# Side-chain changes in an antibody Fv modelled against an acyl carrier protein

The target was an acyl carrier protein from Actinomycetes, a member of the family of small proteins that hold growing acyl chains during biosynthesis. The binder was an antibody Fv, with residues numbered sequentially along each chain.

Target sequence: MRATTSSRLTRTVSTRPETEEYPVTQDAAQGVSQLHTAVRSIVAEELEIEPEELTENANFEEEYEADSLSLLAIVARFEHELSVVIPSDRVGEMVNLDMVLKLVSENSGAGSDV

Starting Fv: VH: EVQLVQSGAEVKKPGASVKVSCKASGYNFADGFLYWVRQAPGQGLEWIGEIGPYNGATNFNEKFKSRATLTVDTSTSTAYLELSSLRSEDTAVYYCARHYRPSYWGQGTLVTVSS VL: DIQMTQSPSSLSASVGDRVTITCKASQNINRLAAWFQQKPGKAPKGLIYSNHRLQSGVPSRFSGSGSGTDFTLTISSLQPEDFATYYCQQRNNGLITFGQGTKVEIK

The predicted pose of the binder on its target:
């Protein structure tokens, strides 16, 4: 799911109504930041930790008591809330936040559309 | 100090709507989910739904999904529950709460639905 | 939806007693049980999260145990301030359900 945001027009104002969309690069970067924030929030909630405790390289099982049921819950919420589908044969790769963010980026509409 | 401060008591007639506010302070409002719970007189706790303030994502108890609307205003750090098509069975204290640790609860808002 | 069946619905106990309250989930929720205390006229207060972890400021006489579908709140030595209603809660895929509550009264 890509978030569309209005952005500033250039300094030079056209004499015609604005009919062109804002450049995709800024919207894409903002959309990726929002996606990553949502991913961190879902992961933190399902692991029942504060978002500030979630670091990129901390192993979920070792640091946060995650198990396969925790990961399946996270995957389900990614699909329902973010429209991101993680392939079932890759769920085992979700061992830390860094890997989760990679998988989400690889399977997100924002990344797919580019 | 973390606080969730809710709007005052409401008296409504059946068929009306009510909108309860929950103003948060003392933490980063964008962090995590905020949820709503109600408690009818003499009864237990009933979860209504939750909202993520950063993107407005919601999850609802199916019982309320058709009548409840959750919104946030991040500029004022305020969450809102609107419940429509009120019935006498909706008479309850409505709480906002935060999932995280420690858990924080608003003081509650009594909504009375009577003719 | 996952149901939480809490028992007993009420109990009477004396100061110093060991009190045990149970919740059964209709399906496996692993370790995502929580427990809340509510005194009359007050908002609920979190006691336990992730089945076994104490919320900040909660006395160590409170403990949570269990896994899968069966969860228990234990108060090892009941104090006068512990007379309240207790609720279990589960969370699964962003959906939350409470048990119906257990009222703990002084004998």
């Amino acid at each position: 799911m890509r978030a569309t945001t209005s952005s500033r027009l250039t300094r030079t104002v056209s004499t015609r109504p604005e009919t062109e969309e804002y450049p995709v690069t800024q919207d894409a970067a903002q959309g990726v930041s929002q996606l990553h924030t949502a991913v961190r929030s879902i992961v933190a909630e399902e692991l029942e930790i504060e978002p500030e405790e979630l670091t990129e390289n901390a192993n979920f099982e070792e640091e946060y008591e995650a198990d396969s049921l925790s990961l399946l819950a996270i995957v389900a919420r990614f699909e329902h809330e973010l429209s991101v589908v993680i392939p079932s044969d890759r769920v085992g790769e979700m061992v830390n936040l860094d890997m989760v963010l990679k998988l989400v980026s690889e399977n997100s509409g924002a990344g797919s559309d580019v | 100090e973390v606080q969730l401060v809710q709007s005052g008591a409401e008296v409504k007639k059946p068929g009306a709507s009510v909108k309860v506010s929950c103003k948060a302070s003392g933490y980063n409002f964008a962090d995590g989910f905020l949820y709503w719970v109600r408690q009818a007189p003499g009864q237990g706790l009933e979860w209504i739904g939750e909202i993520g303030p950063y993107n407005g994502a919601t999850n609802f108890n199916e019982k309320f999904k058709s009548r409840a609307t959750l919104t946030v205003d991040t500029s004022t750090s305020t969450a809102y529950l609107e419940l429509s098509s009120l019935r006498s069975e909706d008479t309850a204290v409505y709480y906002c709460a935060r999932h995280y640790r420690p858990s924080y609860w608003g003081q509650g808002t009594l909504v009375t639905v009577s003719s | 939806d996952i149901q939480m069946t809490q028992s007993p619905s009420s109990l009477s106990a004396s100061v110093g007693d060991r009190v045990t309250i149970t919740c059964k989930a209709s399906q496996n929720i692993n370790r995502l049980a929580a427990w809340f205390q509510q005194k009359p006229g007050k908002a609920p207060k979190g006691l336990i999260y992730s089945n076994h972890r104490l919320q900040s400021g909660v006395p160590s006489r409170f403990s949570g145990s269990g896994s899968g579908t069966d969860f228990t709140l234990t108060i090892s030595s009941l104090q006068p301030e512990d007379f309240a209603t207790y609720y279990c809660q589960q969370r699964n895929n962003g959906l939350i359900t409470f048990g119906q509550g257990t009222k703990v009264e002084i004998k």

The site spanned helices and their connecting loops and was strongly acidic, with target Glu45, Glu46, Glu48, Glu50, Glu52, Glu53, Glu65 and Asp67. It also included nonpolar Ala38, Ile42, Pro51 and Leu69, and a helical face bearing Arg77, His80 and Glu81.

All structures and effects described here were predicted, and none was measured in an experiment. Each round was compared with the working design, the best one up to that point, which was initially the starting Fv.

## Round 1: heavy-chain Arg101Gln / light-chain Ser50Asp

Computed binding went down sharply, and the variant could not be placed reliably. Heavy-chain Arg101 in CDR-H3 had formed a salt bridge with target Glu53, while light-chain Ser50 in CDR-L2 had hydrogen-bonded to target Glu48. Removing a positive charge and adding a negative one probably both suited this acidic surface badly.

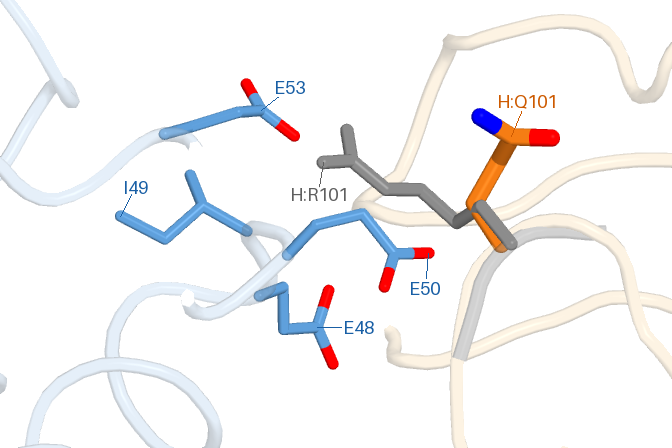
Heavy-chain Arg101Gln overlaid on the earlier pose near target Glu48, Ile49 and Glu53, with the old side chain gray, the new one orange and target residues blue. The close-ups each come from a single predicted structure, whose polar contacts are dashed; the text follows the consensus of the predictions, so the two can differ.

## Round 2: heavy-chain Phe33Met / light-chain Arg31Gly

This pair was predicted to weaken binding greatly, leaving no dependable pose. Heavy-chain Phe33 in CDR-H1 had rested against target Ser41 and Glu45, and light-chain Arg31 in CDR-L1 had made a salt bridge and a backbone hydrogen bond with target Glu65. Methionine lacks the flat ring and glycine has no side chain, so either loss could have mattered.

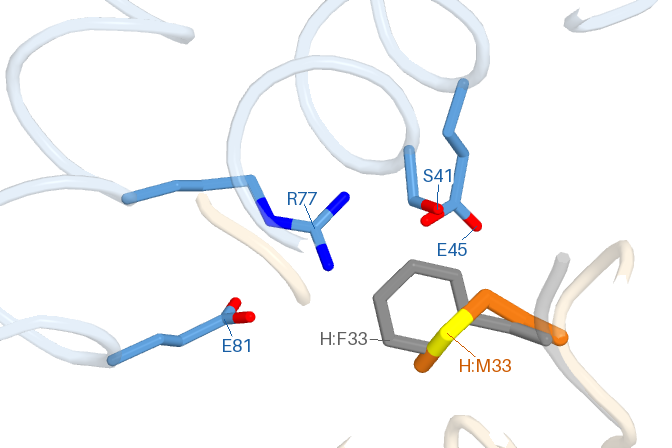
Heavy-chain Phe33Met superimposed on the earlier pose beside target Ser41 and Glu45.

## Round 3: heavy-chain Asp31Arg / Phe33Arg

The double arginine variant was a far poorer predicted binder, with an uncertain placement. In CDR-H1, heavy-chain Asp31 had held no lasting contact, whereas Phe33 had lain against the target helix. Extra positive charge was not enough, perhaps because position 33 needed a ring and also lay near target Arg77.

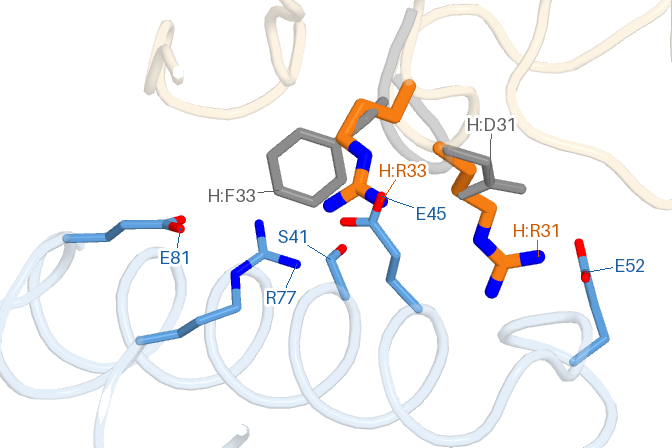
Heavy-chain Asp31Arg and Phe33Arg overlaid on the earlier pose with target Ser41, Glu45, Glu52 and Arg77.

## Round 4: heavy-chain Tyr100Glu / light-chain Gly94Asn

Computed binding fell steeply, and no convincing pose emerged. Heavy-chain Tyr100 in CDR-H3 had leaned on target Glu50 and Pro51, so glutamate there would probably have met repulsion. Light-chain Gly94 in CDR-L3 had only grazed target Glu46 and Arg77, and the effect of asparagine could not be separated.

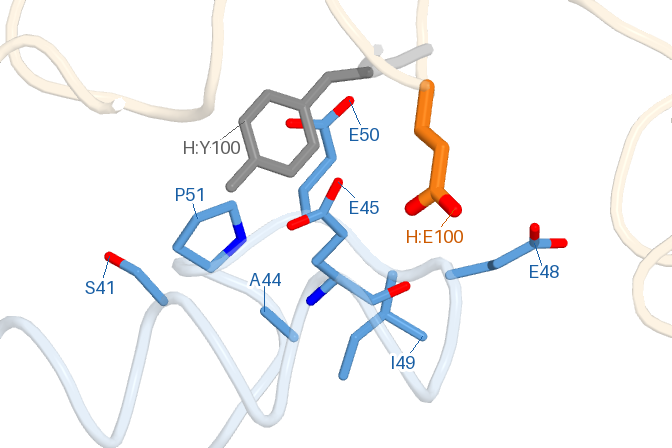
Heavy-chain Tyr100Glu set onto the earlier pose among target Glu45, Glu48, Glu50 and Pro51.

## Round 5: heavy-chain Tyr100Asn / light-chain Gly94Met

Predicted binding was about unchanged, and the working design stayed. Heavy-chain Asn100 gave up the tyrosine's packing and merely brushed target Glu45, Glu48 and Glu50, while light-chain Met94 settled against target Arg77 and His80. Elsewhere, heavy-chain Tyr54 shifted toward target Gln34 and Leu35, and the heavy-chain Asp31 backbone gained a hydrogen bond to target Ser41. Gains and losses may have cancelled.

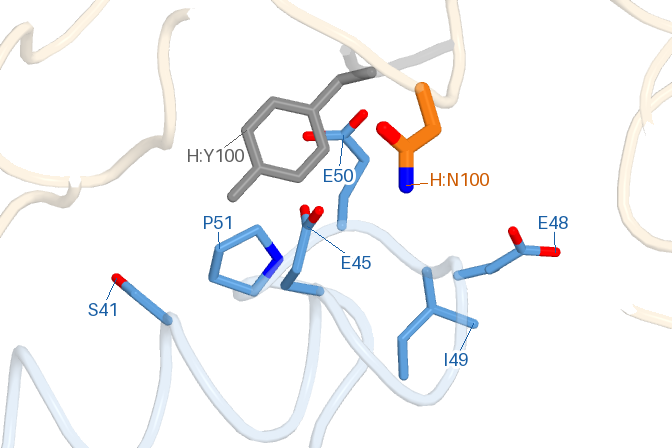
Heavy-chain Tyr100Asn with target Glu45, Glu48, Glu50 and Pro51.

## Round 6: heavy-chain Tyr100Leu / light-chain Arg91Pro

These changes were predicted to weaken binding severely, and the pose became unreliable. Light-chain Arg91 in CDR-L3 had lain against target Glu45, though also near the like charge of target Arg77. Proline removed its charge and may have distorted the loop, while leucine replaced the heavy-chain ring beside target Pro51.

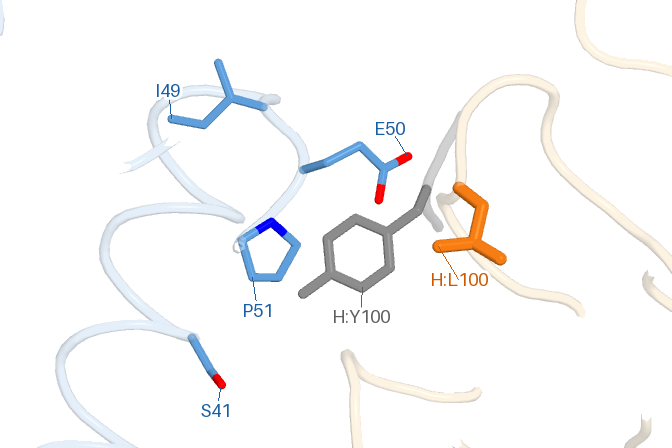
Heavy-chain Tyr100Leu overlaid on the earlier pose near target Glu50 and Pro51.

## Round 7: light-chain Leu32Val / His52Tyr

Computed binding went down. Light-chain Leu32 in CDR-L1 had packed against target Glu48, which the shorter valine hardly reached. In CDR-L2, tyrosine lost the faint contact of light-chain His52 with target Glu65. Heavy-chain Tyr100 picked up packing with target Glu48, but apparently too little to compensate.

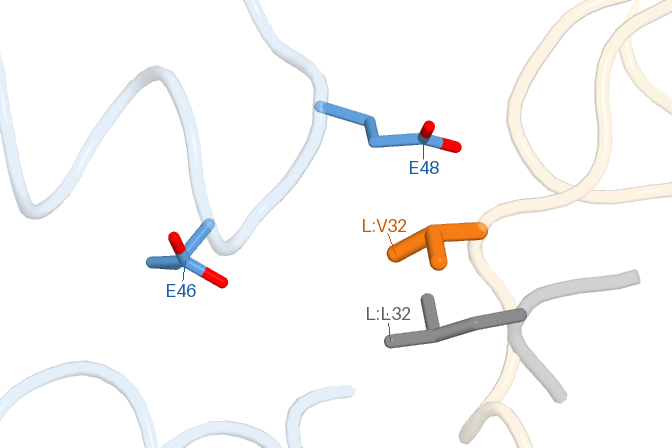
Light-chain Leu32Val beside target Glu46 and Glu48.

## Round 8: heavy-chain Asp31Glu / Phe33Glu

The result was a much poorer predicted binder with no trustworthy pose. The change at heavy-chain position 31 conserved charge, but Phe33Glu put a carboxylate where a ring had touched target Glu45. Lost packing and added repulsion made the latter the likelier cause.

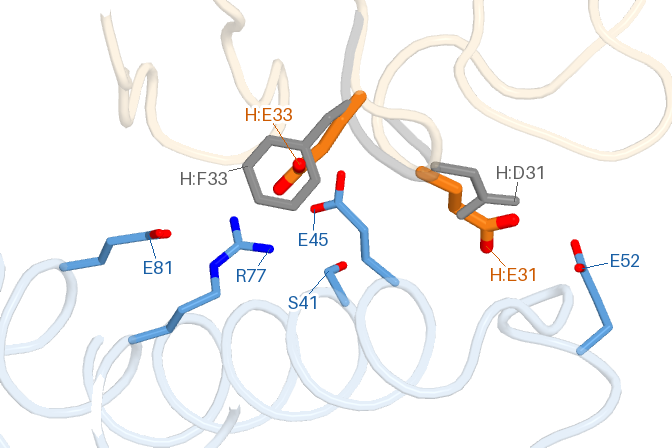
Heavy-chain Asp31Glu and Phe33Glu superimposed on the earlier pose with target Ser41, Glu45 and Glu52.

## Round 9: heavy-chain Tyr54Trp / light-chain Arg91Leu

Computed binding dropped heavily, and the Fv's position was left uncertain. Heavy-chain Tyr54 in CDR-H2 had covered target Thr37, Ala38 and Ser41, and tryptophan preserved its aromatic character. Leucine at light-chain position 91 was chemically the greater departure, since it removed a positive charge beside target Glu45.

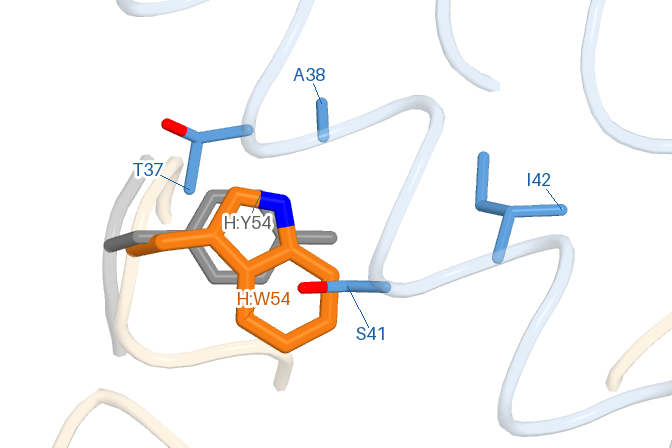
Heavy-chain Tyr54Trp overlaid on the earlier pose against target Thr37, Ala38 and Ser41.

## Round 10: heavy-chain Phe33Leu / light-chain Gly94Ser

Together these were predicted to weaken binding markedly, and no firm pose was found. Leucine kept heavy-chain position 33 hydrophobic but lacked the flat face that had met target Ser41 and Glu45. Light-chain position 94 had accepted methionine in round 5, which cast more suspicion on the lost ring than on serine.

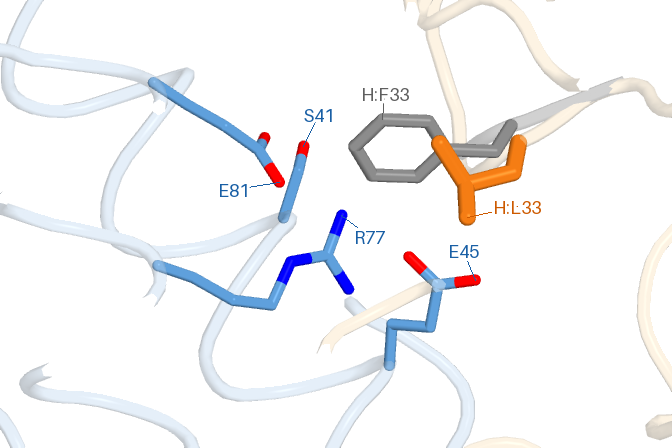
Heavy-chain Phe33Leu set onto the earlier pose near target Ser41, Glu45 and Arg77.

## Round 11: heavy-chain Asp31Lys / light-chain Arg53Tyr

This variant was a far poorer predicted binder and could not be positioned with confidence. Light-chain Arg53 in CDR-L2 had formed a salt bridge with target Glu65, which tyrosine could not reproduce. Lysine at heavy-chain position 31, previously without a steady partner, did not make up for it and may have carried its own cost.

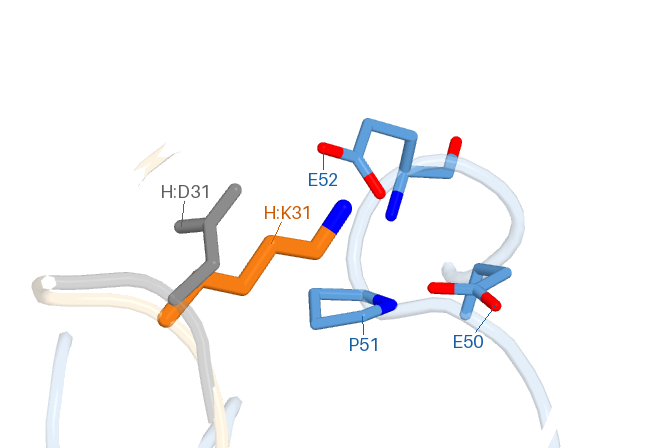
Heavy-chain Asp31Lys overlaid on the earlier pose near target Glu50, Pro51 and Glu52.

## Round 12: heavy-chain Tyr100Leu / light-chain Arg91Ile

Computed binding went far down, with no reliable pose. As in round 6, the heavy-chain ring against target Pro51 and the light-chain charge beside target Glu45 both disappeared. Isoleucine does not lock the backbone as proline does, so a proline kink alone seemed unlikely to explain that earlier loss.

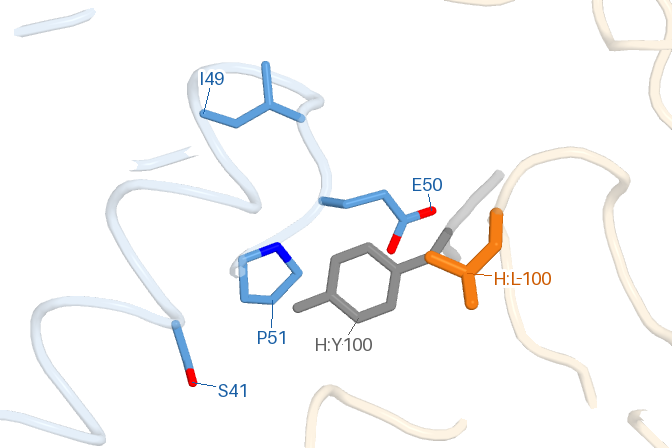
Heavy-chain Tyr100Leu superimposed on the earlier pose with target Ile49, Glu50 and Pro51.

## Round 13: heavy-chain Tyr100Leu / light-chain Asn28Trp

Predicted binding held roughly level, so neither change was kept. Heavy-chain Leu100 retained packing with target Glu50 but lost Pro51. In CDR-L1, light-chain Trp28 skimmed target Leu69, where asparagine had made no steady contact, and Asn30 gained a hydrogen bond to target Ser70. The tolerance of leucine here pointed to the loss of light-chain Arg91 as the main problem in rounds 6 and 12.

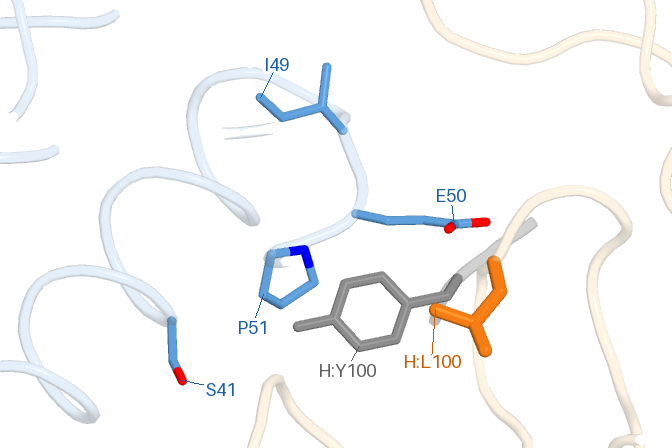
Heavy-chain Tyr100Leu beside target Ile49, Glu50 and Pro51.

## Round 14: heavy-chain Gly32Tyr / light-chain Ser50Leu

Computed binding went up, and this variant became the working design. Heavy-chain Gly32 in CDR-H1 had scarcely reached target Ser41. Tyrosine extended across target Glu50, Pro51 and Glu52 and hydrogen-bonded to both glutamates, while heavy-chain Tyr100 moved from Pro51 toward Glu48.

Light-chain Leu50 kept the backbone hydrogen bond to target Glu48 and traded serine's side-chain bond for packing. Both changes plausibly exploited the nonpolar stems of glutamates, although their shares of the gain were not isolated.

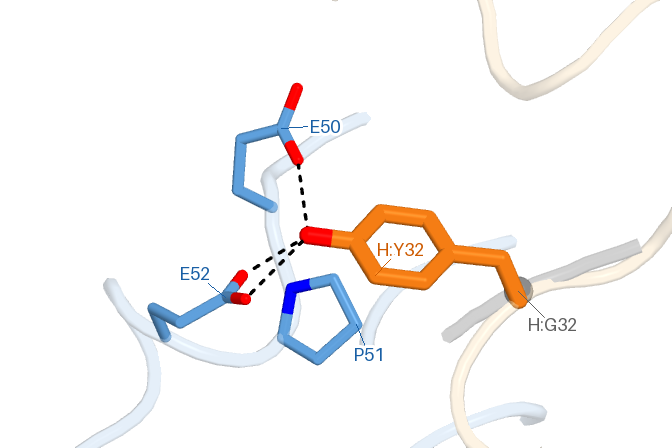
Heavy-chain Gly32Tyr with target Glu50, Pro51 and Glu52.

## Round 15: heavy-chain Phe33Thr / light-chain Leu32Phe

The pair was predicted to weaken binding drastically, leaving the pose in doubt. In the working design, heavy-chain Phe33 touched target Ser41, Ile42, Glu45 and Arg77, a span probably too wide for threonine. Light-chain Leu32 now lay against target Leu69, where phenylalanine may have been too bulky.

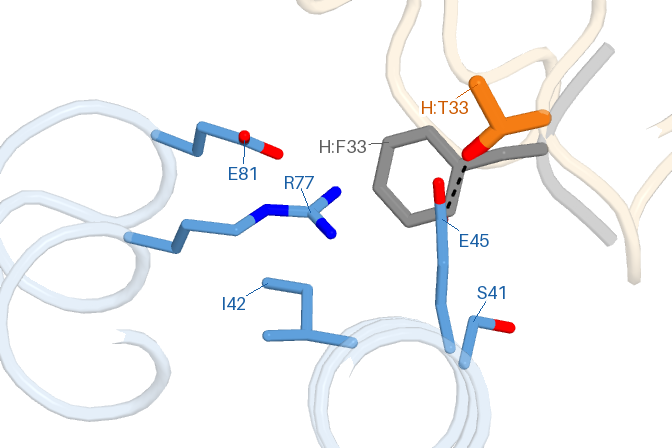
Heavy-chain Phe33Thr among target Ser41, Ile42, Glu45 and Arg77.

## Round 16: heavy-chain Tyr32Lys / light-chain Asn30Lys

Computed binding declined sharply, and no dependable placement remained. Heavy-chain Tyr32 had both covered and hydrogen-bonded to the target's Glu50–Glu52 stretch. Light-chain Asn30 had hydrogen-bonded to target Asp67 and touched Leu69. Lysines offered complementary charge, but apparently not the shape or bonding geometry of the residues they replaced.

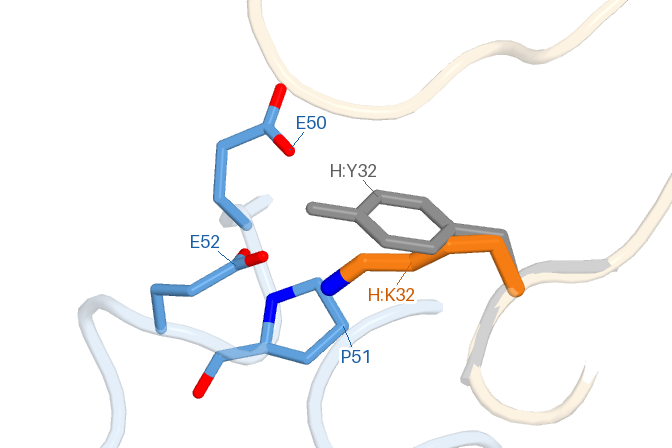
Heavy-chain Tyr32Lys overlaid on the earlier pose near target Glu50, Pro51 and Glu52.

## Round 17: light-chain Arg53Tyr / Arg91Phe

This was a much poorer predicted binder, without a credible pose. Light-chain Arg53 had paired with target Glu65. By now, light-chain Arg91 had formed salt bridges with target Glu46 and Glu48 and hydrogen bonds to the backbone of Glu45 and Glu46. Aromatic rings probably could not replace these charged interactions.

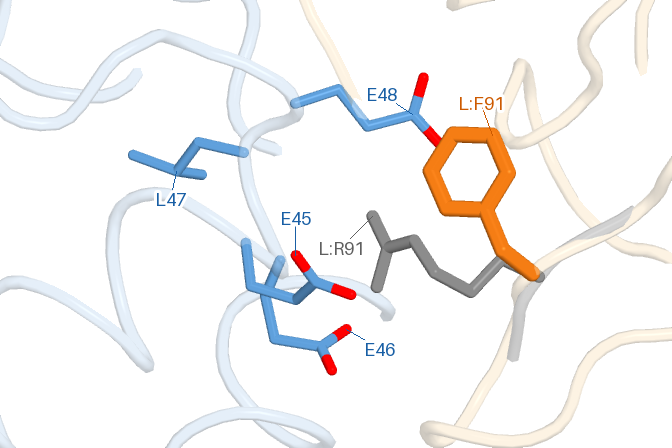
Light-chain Arg91Phe set onto the earlier pose beside target Glu45, Glu46 and Glu48.

## Round 18: heavy-chain Phe33Tyr / Tyr54Trp

These changes were predicted to strengthen binding, and both were carried forward. Heavy-chain Tyr33 kept the ring against target Ile42, Glu45 and Arg77, left Ser41, and added hydrogen bonds to Arg77 and Glu81. Heavy-chain Trp54 stayed on target Ala38 and Ser41 but lost the tyrosine's contact with Thr37 and its hydrogen bond to Glu81. The heavy-chain Thr58 backbone also gained a hydrogen bond to target His80.

The new hydroxyl at position 33 was a plausible source of the gain, though it was not tested alone. The acceptance of tryptophan suggested that light-chain Arg91Leu had been the larger problem in round 9.

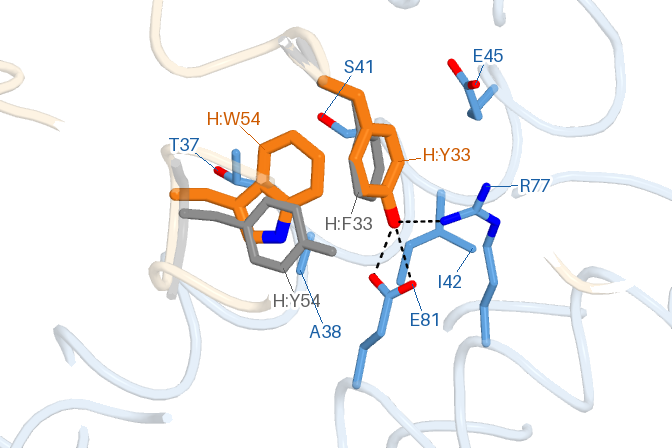
Heavy-chain Phe33Tyr and Tyr54Trp with target Ala38, Ser41, Ile42, Glu45, Arg77 and Glu81.

## The final design

The best design combined heavy-chain Gly32Tyr/Phe33Tyr/Tyr54Trp with light-chain Ser50Leu. It was a far better predicted binder than the starting Fv, although its modelled interface carried only moderate confidence.

Final Fv: VH: EVQLVQSGAEVKKPGASVKVSCKASGYNFADYYLYWVRQAPGQGLEWIGEIGPWNGATNFNEKFKSRATLTVDTSTSTAYLELSSLRSEDTAVYYCARHYRPSYWGQGTLVTVSS VL: DIQMTQSPSSLSASVGDRVTITCKASQNINRLAAWFQQKPGKAPKGLIYLNHRLQSGVPSRFSGSGSGTDFTLTISSLQPEDFATYYCQQRNNGLITFGQGTKVEIK

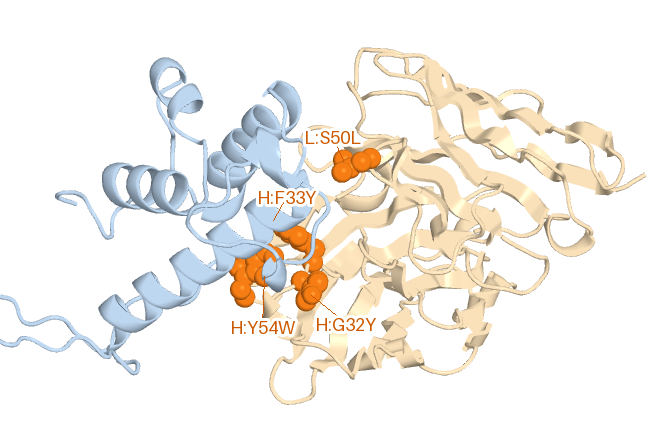
The whole final complex, with the target pale blue, the binder pale orange and side chains that differ from the start as orange spheres.

## What the predictions favored for this target

The predictions favored aromatic residues in the heavy chain: tyrosine at 32 to cover and hydrogen-bond to the target's Glu50–Glu52 stretch, tyrosine at 33 to reach target Arg77 and Glu81, and a large ring at 54 over target Ala38 and Ser41. Heavy-chain position 100 appeared more forgiving, accepting neutral asparagine or leucine.

They also favored keeping arginines that met specific carboxylates: light-chain Arg91 at target Glu45, Glu46 and Glu48, light-chain Arg53 at target Glu65, and heavy-chain Arg101 at target Glu53. Light-chain Leu50 suited target Glu48, and light-chain Asn30 suited target Asp67.

Because changes came in pairs, individual effects remained inferences. Even so, the predictions argued against nonaromatic residues at heavy-chain position 33, against replacing light-chain Arg91, and against new carboxylates facing the acidic surface. Simply adding lysine or arginine at the expense of a well-fitted contact was also disfavored.